The target was a metal-binding protein from bacteria, and the chain shown may be one domain of it.

Target sequence: MDTSNPNGRSDDGKLPTVDPVSSDQPEIHGHEVMRMMVESGQAYDADSLQTAVIERFGVTARFCTCSASGMTAAELVVFLDQRGKLTPTDGGFTTTPDKICDH

Starting binder, an antibody Fv with a heavy chain (HC) and a light chain (LC), each numbered sequentially from its own first residue: VH: EVQLVESGGGVVQPGGSLRLSCVASGFTFSSHSMNWVRQAPGKGLEWVAFVSRDGKLKYYAESVRGRFTISRDDSKNTVFLQMDSLRPEDTAIYYCAKVSKTIRRFVYGYYFDHWGQGTLVTVSS VL: QSALTQPASVSGSPGQSITISCTGTTSDNVSLLFVSWYQQHPGKAPKAIIFDVSKRPSGISNRFSGSKFGNTASLTISGLQAEDEADYYCAANLNLLPGLFGGGTKVTVL

Structure prediction before any mutation:
């Protein structure tokens, strides 16, 4: 099974059943997503955050944290919320640099 | 009442082409992403293609990538599936499907809230 | 094979309750966060009966219920009736892609 397929290019397998070999790609740590949010300087709503994460890191990207792996973008966002990493704002939410764990 | 009406199916030889159409009514078409889902005879459901509401994001199942093209024309409330280089394994009923978003606090997901009746594509020599 | 596993068939007698399982794996980037269920009668299009794990679309009988525990979603049909004889599919999302379907379960009413 070919896992070099960002967004479905040139592979013969079926989406959305990505063969186990898509797990050969490095997982994106949740800190990278939080860094994206901080760097953008914008507030997100549920739709725009998931979309931004997928656009930045790819539709087949997997995400991890120190205690979880193999997550979809939506699962990562739920994980970050459960850990208090997302701050509600008027019409959306954001994160801050101090919520990003250094080591 | 939401309605989705597919057309354009038929019998075609391997290597041939077909273009499917799905005309939508009863909702604001331009505010919704659209999908094609197929079902081979006696088999389960297989998602085929997705197009975002603005038409800029398109995704395909690996089994059809490079051969099928999804598109939409919001002025006609129509989503299309251009199918090229057809293979016998593409034989299926092709359904047009509308999604609804489910939003939980900071995340969203989709489910198929309405389906068309399907149009049959047969790829046979 | 689908990344979502359903039993091939389930049967029950009228008035009984049956449960259909749908099990995914995290190694295939599959999540049951937004599981939906679809009913399909022979020759007909699928119809949504459960979304967001446990919610019912308008017009769907409360005999249909959904739940999730761990990496397994379940559809329960209580008070089984002859018209419940159909194929049932679970589905999950892969990021923006809504149609990660299970292989389907044929329900037979005895």
């Amino acid at each position: 099974m070919d896992t070099s397929n960002p967004n479905g290019r040139s592979d013969d397998g079926k989406l959305p059943t990505v063969d186990p070999v898509s797990s050969d790609q490095p997982e994106i740590h949740g800190h990278e997503v939080m860094r994206m949010m901080v760097e953008s300087g914008q507030a997100y709503d549920a739709d725009s955050l998931q979309t931004a994460v997928i656009e930045r890191f790819g539709v087949t990207a997997r995400f991890c944290t120190c205690s979880a792996s193999g997550m979809t973008a939506a699962e990562l966002v739920v994980f970050l919320d459960q850990r208090g990493k997302l701050t509600p704002t008027d019409g959306g939410f954001t994160t801050t640099p101090d919520k990003i764990c250094d080591h | 009442e939401v309605q989705l009406v597919e057309s354009g199916g038929g019998v075609v030889q391997p290597g041939g082409s077909l273009r499917l159409s799905c005309v939508a009514s009863g909702f604001t078409f331009s505010s919704h992403s659209m999908n094609w889902v197929r079902q081979a005879p006696g088999k389960g459901l297989e998602w085929v293609a997705f197009v975002s509401r603005d038409g800029k994001l398109k995704y395909y199942a690996e089994s059809v990538r490079g051969r099928f093209t999804i598109s939409r024309d919001d002025s006609k409330n129509t989503v299309f599936l251009q199918m090229d280089s057809l293979r016998p394994e593409d034989t299926a009923i092709y359904y047009c499907a509308k999604v609804s978003k489910t939003i939980r606090r900071f995340v969203y997901g989709y489910y198929f809230d309405h389906w068309g009746q399907g149009t049959l594509v047969t790829v046979s020599s | 094979q689908s990344a979502l596993t359903q039993p091939a068939s389930v049967s029950g007698s009228p008035g009984q309750s049956i449960t259909i399982s749908c099990t995914g794996t995290t190694s295939d980037n599959v999540s049951l966060l937004f599981v939906s269920w679809y009913q399909q009668h022979p020759g007909k299009a699928p119809k949504a009966i459960i979304f967001d794990v446990s919610k019912r679309p308008s017009g769907i009988s409360n005999r249909f219920s959904g739940s999730k525990f761990g990496n397994t979603a379940s559809l329960t049909i209580s008070g089984l009736q002859a018209e419940d004889e159909a194929d049932y599919y679970c589905a999950a999302n892969l990021n923006l892609l809504p149609g990660l379907f299970g292989g389907g379960t044929k329900v037979t009413v005895l």

No binder described here was ever made or tested; the structures and the effects on binding alike were computed.

## Step 1: LC position 34

The change was tyrosine in place of LC Phe34, in CDR-L1. In the starting design, which served as the first baseline, this phenylalanine only grazed the target's Ala74.

The modelled interaction got weaker, so the baseline stayed as it was. The tyrosine could not be placed reliably, so its new contacts are unknown. Tyrosine is phenylalanine plus a hydroxyl, and that extra polar group was probably unwelcome beside a small, nonpolar alanine.

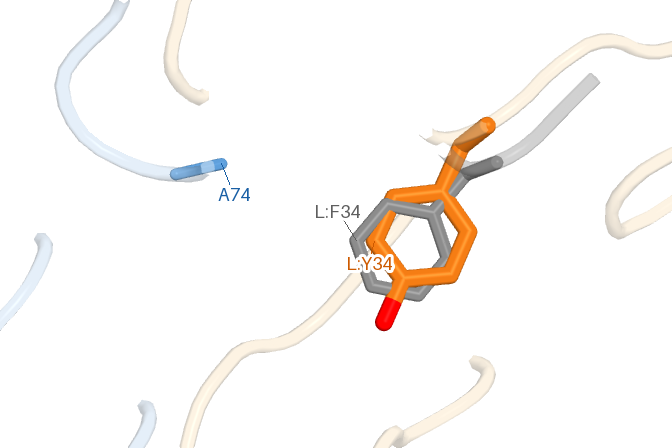
Close-up of tyrosine in place of LC Phe34, with the old side chain in gray, the new one in orange and the target's Ala74 in blue. Dashes in these pictures mark polar contacts in a single prediction; the text counts only contacts that most of the models share.

## Step 2: HC position 57

Here phenylalanine was put in place of HC Leu57, in CDR-H2. The leucine made no lasting contact with the target in the baseline.

Computed binding went down, and the change was dropped. No dependable position emerged for the new ring. Phenylalanine is bulkier than leucine, so crowding is a plausible cause, though the contacts could not confirm it.

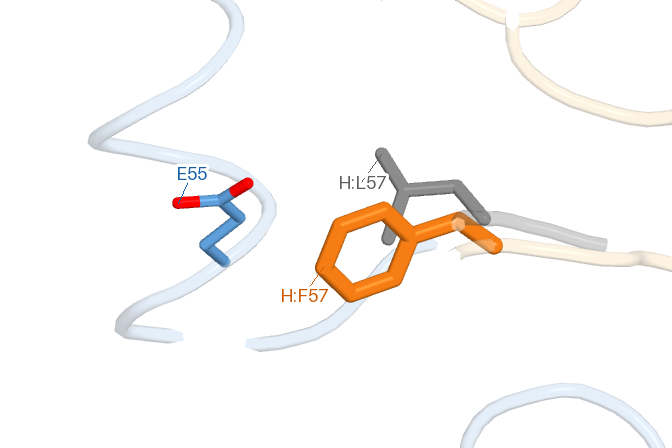
Close-up of phenylalanine in place of HC Leu57, laid onto the earlier design's pose, with the target's Glu55.

## Step 3: HC position 101

The change was arginine in place of HC Lys101, in CDR-H3. The lysine formed a salt bridge with the target's Asp47.

This time computed binding held about level, and the baseline was kept. Arginine made the same salt bridge, as its matching positive charge would suggest. The pose shifted around it: HC Arg53 gained a salt bridge with Asp47, while HC Tyr108 lost its packing against the target's Gln50 and its hydrogen bond to Thr51. These gains and losses may have roughly canceled.

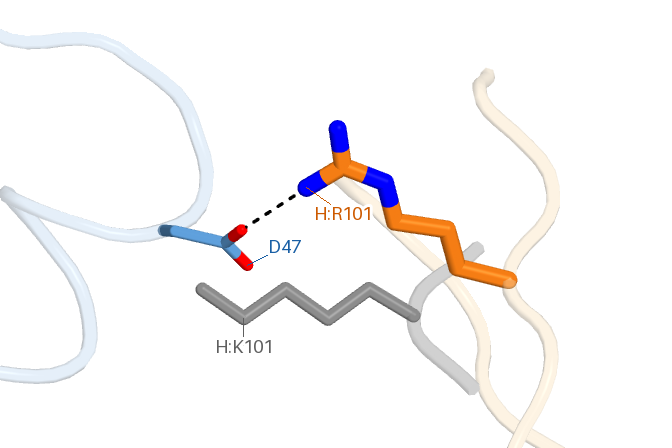
Close-up of arginine in place of HC Lys101, with the target's Asp47.

## Step 4: LC positions 95 and 96

Two neighbors in CDR-L3 changed together: threonine in place of LC Asn95 and isoleucine in place of LC Leu96. The asparagine lay against the target's Ile54 and Val59, and its side chain hydrogen-bonded to the backbone of Val59 and Ala73. The leucine rested on Ile54.

The pair made the modelled interaction weaker, and neither change was kept. Neither new side chain had a trustworthy position. Threonine lacks asparagine's amide group, so the hydrogen bonds may have suffered, but the step could not say which change did the harm.

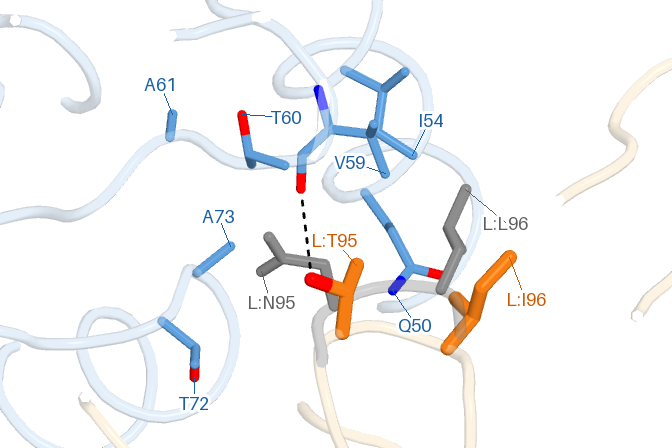
Close-up of threonine in place of LC Asn95 and isoleucine in place of LC Leu96, with target residues including Ile54, Val59 and Ala73.

## Step 5: LC position 31

Asparagine was placed where LC Ser31 had been, in CDR-L1. The serine touched the target's Glu75 and hydrogen-bonded to it.

Computed binding fell, and the serine stayed. The asparagine's contacts could not be read with confidence. Both residues are polar, so polarity alone was evidently not enough; asparagine's larger size may have been the difficulty.

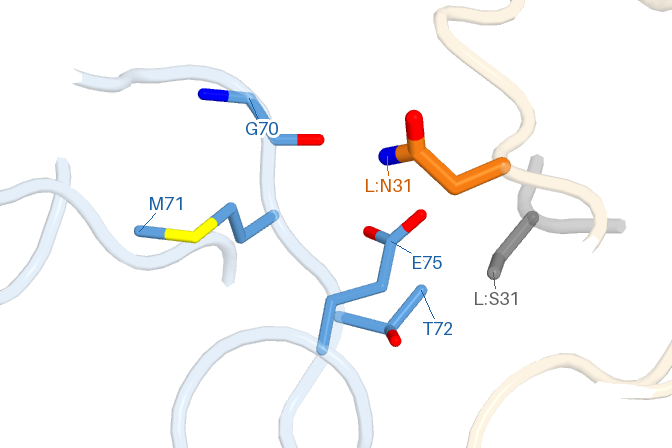
Close-up of asparagine in place of LC Ser31, laid onto the earlier design's pose, with target residues including Glu75 and Gly70.

## Step 6: HC position 105 and LC position 26

The two changes were tyrosine in place of HC Arg105, in CDR-H3, and histidine in place of LC Thr26, in CDR-L1. The arginine lay along the target's Asp81 and formed a salt bridge with it. The threonine had no stable contact with the target.

Together they left the modelled interaction weaker, and the baseline did not move. Neither replacement settled convincingly. Tyrosine carries no positive charge to pair with Asp81, which probably mattered, but the histidine's share was never separated out.

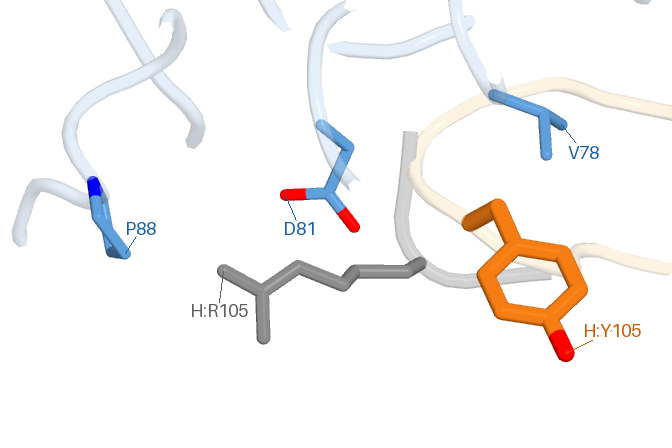
Close-up of tyrosine in place of HC Arg105, with the target's Val78, Asp81 and Pro88.

## Step 7: LC position 34 again

Isoleucine now took the place of LC Phe34, the residue that brushed against the target's Ala74.

Down went computed binding, and phenylalanine was retained. The isoleucine had no clear position in the prediction. It is nonpolar like phenylalanine but has no aromatic ring, so the ring itself may have been useful here.

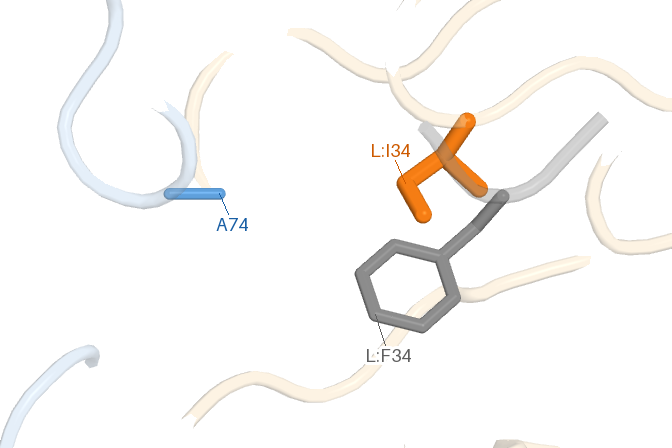
Close-up of isoleucine in place of LC Phe34, with the target's Ala74.

## Step 8: HC position 57 and LC position 34

This step paired alanine in place of HC Leu57 with leucine in place of LC Phe34. As before, the HC leucine had no lasting target contact and the LC phenylalanine only a light one with Ala74.

The modelled interaction weakened, and both changes were set aside. Neither residue's new contacts were clear. Both replacements were nonpolar, and the alanine was much smaller than leucine, so lost bulk is a possible cause. The two effects remained entangled.

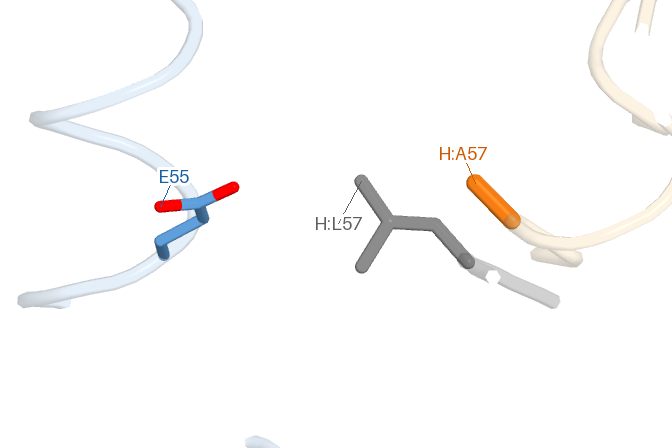
Close-up of alanine in place of HC Leu57, with the target's Glu55.

## Step 9: HC positions 106 and 108

Two CDR-H3 residues changed: tyrosine in place of HC Phe106 and serine in place of HC Tyr108. The phenylalanine packed against the target's Asp81, Leu86 and Phe93. The tyrosine at 108 covered Ala46, Asp47 and Gln50, hydrogen-bonded to Thr51, and made a backbone hydrogen bond to Gln50.

Computed binding went up, and the pair became the new baseline. HC Tyr106 kept all three of the old contacts. HC Ser108 kept Ala46 and the backbone bond to Gln50, and its side chain hydrogen-bonded to the backbone of Asp47. In a shifted pose, HC Lys101 now also packed on Asp47 and HC Tyr110 hydrogen-bonded to it, while LC Asn95 lost its packing on Val59. The smaller serine may have made room for this regrouping around Asp47, but the credit could not be divided between the changes.

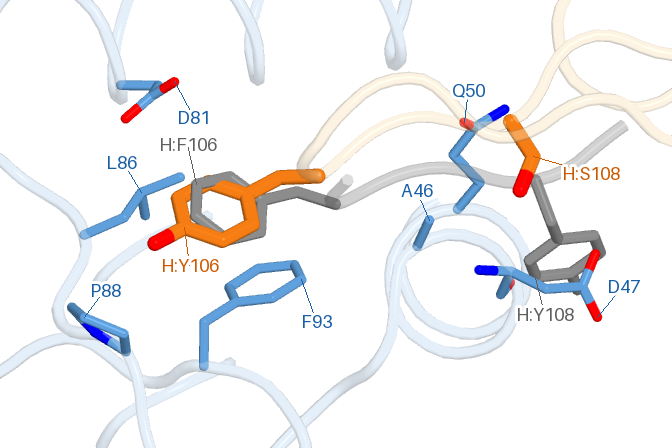
Close-up of tyrosine in place of HC Phe106 and serine in place of HC Tyr108, with target residues including Asp47, Gln50, Asp81 and Phe93.

## Step 10: HC position 59 and LC position 34

Histidine replaced HC Tyr59, in CDR-H2, and asparagine replaced LC Phe34. In the new baseline the tyrosine touched the target's Pro16, Ile54 and Val59; the phenylalanine still had little to touch.

The modelled interaction became far weaker, and the baseline was unchanged. No reliable contacts could be assigned to either newcomer. Both are more polar than the residues they replaced, a likely poor match for nonpolar neighbors, though the loss could not be pinned on one of them.

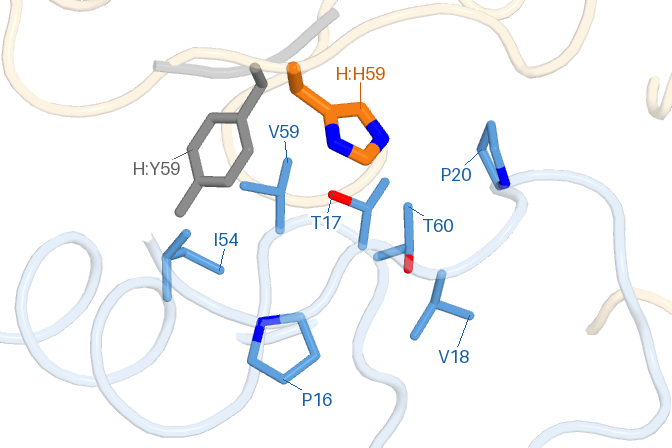
Close-up of histidine in place of HC Tyr59, with target residues including Pro16, Ile54 and Val59.

## Step 11: HC position 54

The change was glutamine in place of HC Asp54, in CDR-H2. The aspartate had no lasting contact with the target.

Computed binding rose, and glutamine was carried forward. It touched nothing on the target either. Elsewhere, HC Ile103 gained packing on Ala46, and the side chain of LC Asn95 gained a hydrogen bond to the backbone of Ala61. The direct contacts do not explain the gain; removing a negative charge opposite a target surface rich in acidic residues may have helped.

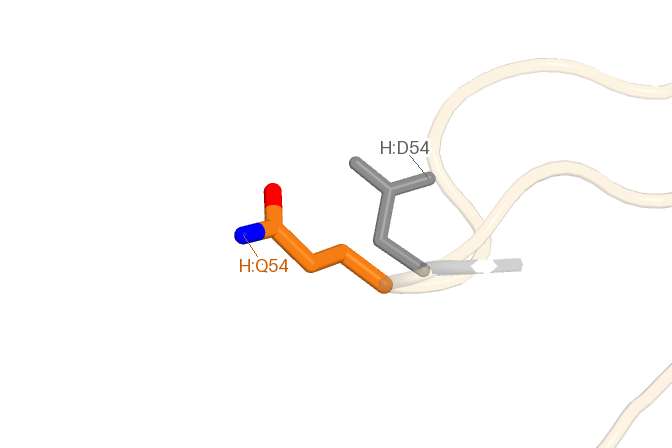
Close-up of glutamine in place of HC Asp54, where no target residue is close enough to be drawn.

## Step 12: HC position 108

Lysine was tried in place of HC Ser108. The serine lay on the target's Ala46, its side chain hydrogen-bonded to the backbone of Asp47, and its own backbone bonded to Gln50.

The modelled interaction got weaker, and serine remained. Lysine kept both hydrogen bonds, packed on Asp47 and Gln50, and added a salt bridge with Asp47. But the pose shifted, and HC Arg53 lost its salt bridge with Asp47, HC Tyr110 its hydrogen bond there, and HC Tyr59 its contact with Ile54. The new charge probably displaced partners that Asp47 already had.

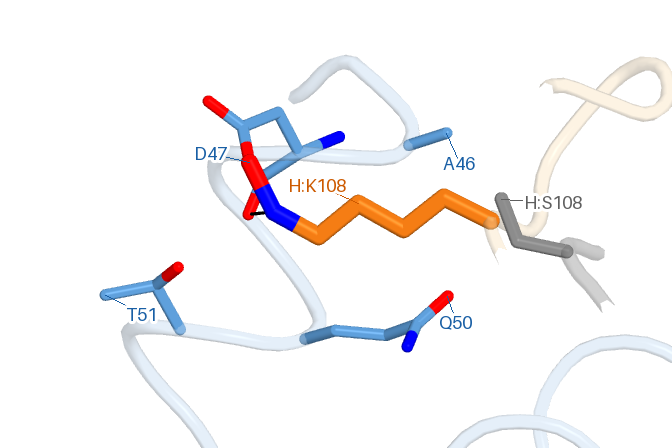
Close-up of lysine in place of HC Ser108, with the target's Ala46, Asp47, Gln50 and Thr51.

## Step 13: LC position 33

The change was serine in place of LC Leu33, in CDR-L1. The leucine packed against the target's Ala74 and Glu75.

Computed binding dropped, so leucine stayed. Serine kept only a faint touch on Glu75, and HC Tyr60 lost its contact with Leu15. A short, polar side chain offers much less nonpolar surface than leucine, which probably accounts for the loss.

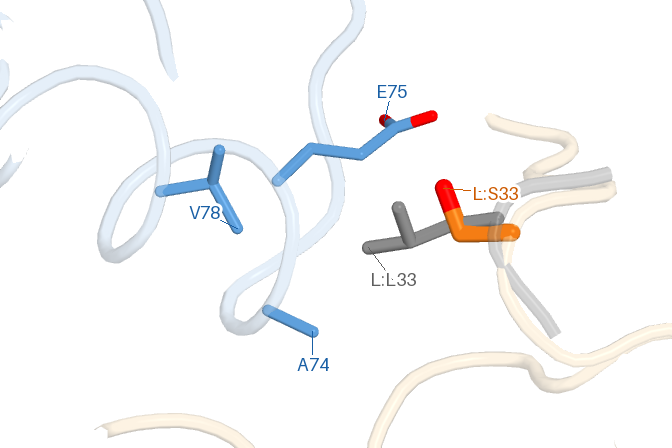
Close-up of serine in place of LC Leu33, with the target's Ala74, Glu75 and Val78.

## Step 14: HC positions 106 and 110

Leucine replaced HC Tyr106 and arginine replaced HC Tyr110, both in CDR-H3. Tyr106 packed on the target's Asp81, Leu86 and Phe93, while Tyr110 hydrogen-bonded to Asp47.

The result was a far weaker modelled interaction, and neither change was adopted. The new contacts could not be determined. Leucine lacks both the ring and the hydroxyl of tyrosine, which may have hurt, but the arginine's part is unknown.

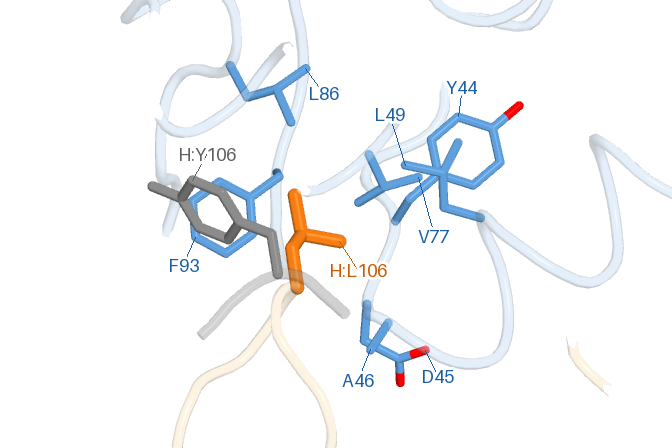
Close-up of leucine in place of HC Tyr106, with target residues including Leu86, Phe93 and Ala46.

## Step 15: HC position 106

Phenylalanine was put in place of HC Tyr106, this time alone. The tyrosine's partners were again the target's Asp81, Leu86 and Phe93.

Computed binding went down, and tyrosine was kept. Phenylalanine held all three contacts and even added Pro88, so the contacts do not explain the loss. The only chemical difference was the hydroxyl, which apparently helped in this baseline.

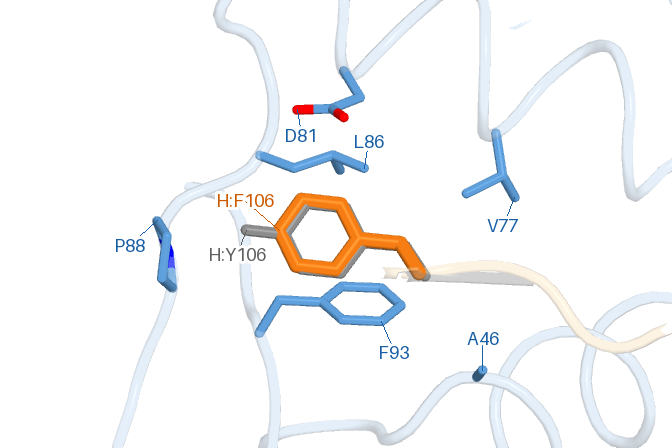
Close-up of phenylalanine in place of HC Tyr106, with target residues including Asp81, Leu86, Pro88 and Phe93.

## Step 16: HC position 59

The change was proline in place of HC Tyr59, which touched the target's Pro16, Ile54 and Val59.

The modelled interaction got stronger, and proline joined the baseline. It touched only Val59 itself, but the pose shifted. HC Leu57 now reached Ile54, HC Ser108 packed on Asp47, and the side chain of LC Asn29 hydrogen-bonded to the backbone of Gly70. In exchange, HC Trp47 lost Val18, HC Tyr60 lost Leu15, and HC Ser108 lost its side-chain hydrogen bond to the backbone of Asp47. A smaller nonpolar residue still suited Val59 and may have allowed the shift.

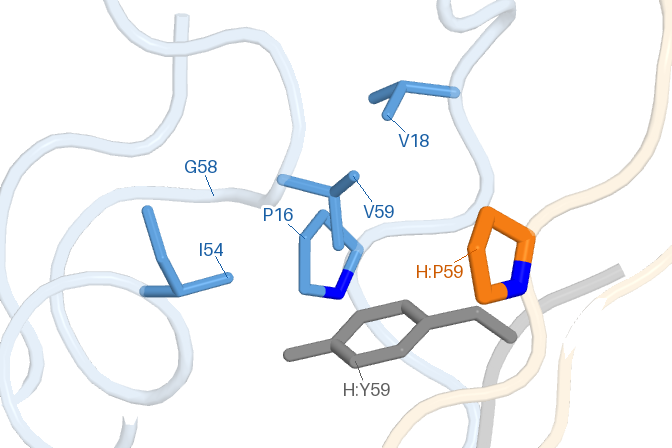
Close-up of proline in place of HC Tyr59, with target residues including Pro16, Ile54 and Val59.

## Step 17: HC positions 57 and 106

Phenylalanine went in at both sites, in place of HC Leu57 and in place of HC Tyr106. The leucine now touched the target's Ile54 and Glu55; the tyrosine still packed on Asp81, Leu86 and Phe93.

Computed binding went down by a large margin, and the baseline stood. Phe57 touched Ile54 and Val59, and Phe106 kept its three partners. HC Trp47 and LC Leu97 gained Val18, but HC Ile103 lost Ala46 and HC Ser108 lost Asp47. Each change had weakened an earlier baseline by itself, so both may have contributed, perhaps through ring bulk at 57 and the missing hydroxyl at 106.

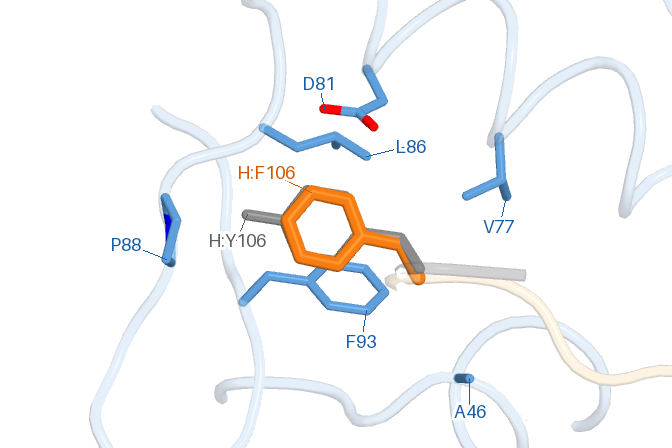
Close-up of phenylalanine in place of HC Tyr106, with target residues including Asp81, Leu86 and Phe93.

## Step 18: HC position 108 and LC position 94

Alanine replaced HC Ser108, and asparagine replaced LC Leu94, in CDR-L3. The serine packed on the target's Ala46 and Asp47 and made a backbone hydrogen bond to Gln50. The leucine lay against Pro20 and Thr60.

The modelled interaction got stronger, and both changes were carried forward. Alanine preserved every contact the serine had made. Asparagine exchanged its predecessor's packing for a hydrogen bond to the target's Arg62, a reasonable polar match. HC Leu57 lost Ile54, and LC Asn29 lost Gly70. The two contributions could not be told apart.

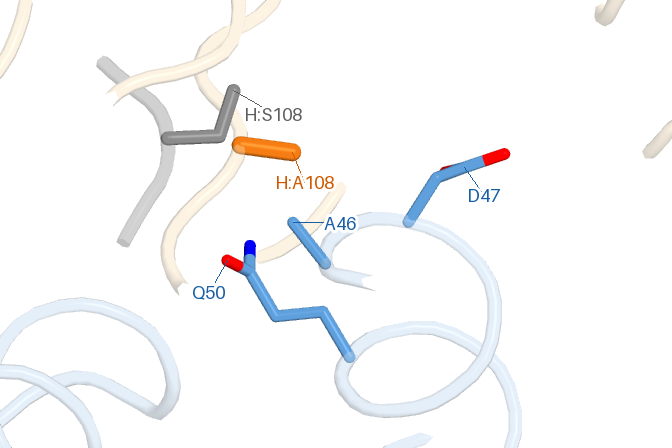
Close-up of alanine in place of HC Ser108, with the target's Ala46, Asp47 and Gln50.

## The design at the end

The design from step 18 was the best overall, with computed binding far above the start. It carried HC Gln54, Pro59, Tyr106 and Ala108, and LC Asn94.

Final binder, HC and LC: VH: EVQLVESGGGVVQPGGSLRLSCVASGFTFSSHSMNWVRQAPGKGLEWVAFVSRQGKLKPYAESVRGRFTISRDDSKNTVFLQMDSLRPEDTAIYYCAKVSKTIRRYVAGYYFDHWGQGTLVTVSS VL: QSALTQPASVSGSPGQSITISCTGTTSDNVSLLFVSWYQQHPGKAPKAIIFDVSKRPSGISNRFSGSKFGNTASLTISGLQAEDEADYYCAANNNLLPGLFGGGTKVTVL

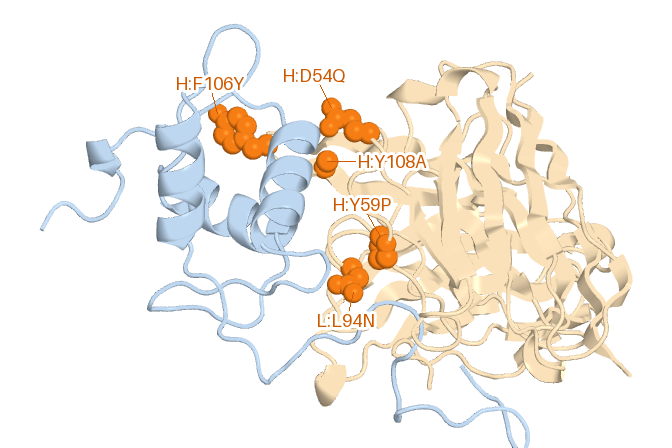
The whole final complex, with the target in pale blue, the binder in pale orange and the side chains that differ from the start as orange spheres.

## What this target wants from a binder

The predictions favored positive charge opposite the target's acidic residues. HC Lys101 and Arg53 paired with Asp47, and HC Arg105 with Asp81. Lysine and arginine served about equally at 101. More charge was not always better: lysine at 108 weakened the modelled interaction, whereas small serine and alanine appeared in the improved designs, though each arrived with another change.

At HC 106 the predictions favored tyrosine over phenylalanine, even though the contacts did not show why. Next to it, HC Val107 filled a nonpolar patch of Ala74, Val77 and Val78, but was never varied. LC Leu33 supplied nonpolar surface that serine could not replace.

In CDR-L3, the predictions favored keeping Asn95, whose side chain bonded to the target's backbone, and Leu96 against Ile54, although those two were only changed together. Asparagine at LC 94 looked promising beside Arg62, with the same reservation. Serine at LC 31 suited Glu75 better than asparagine did.

In CDR-H2, proline at 59 was favored over tyrosine, while histidine came with a large loss in a paired step. Phenylalanine at 57 was best avoided, and glutamine at 54 was favored over aspartate without touching the target. Finally, LC Phe34 was best left alone: tyrosine and isoleucine each weakened computed binding, and leucine and asparagine appeared only in losing pairs.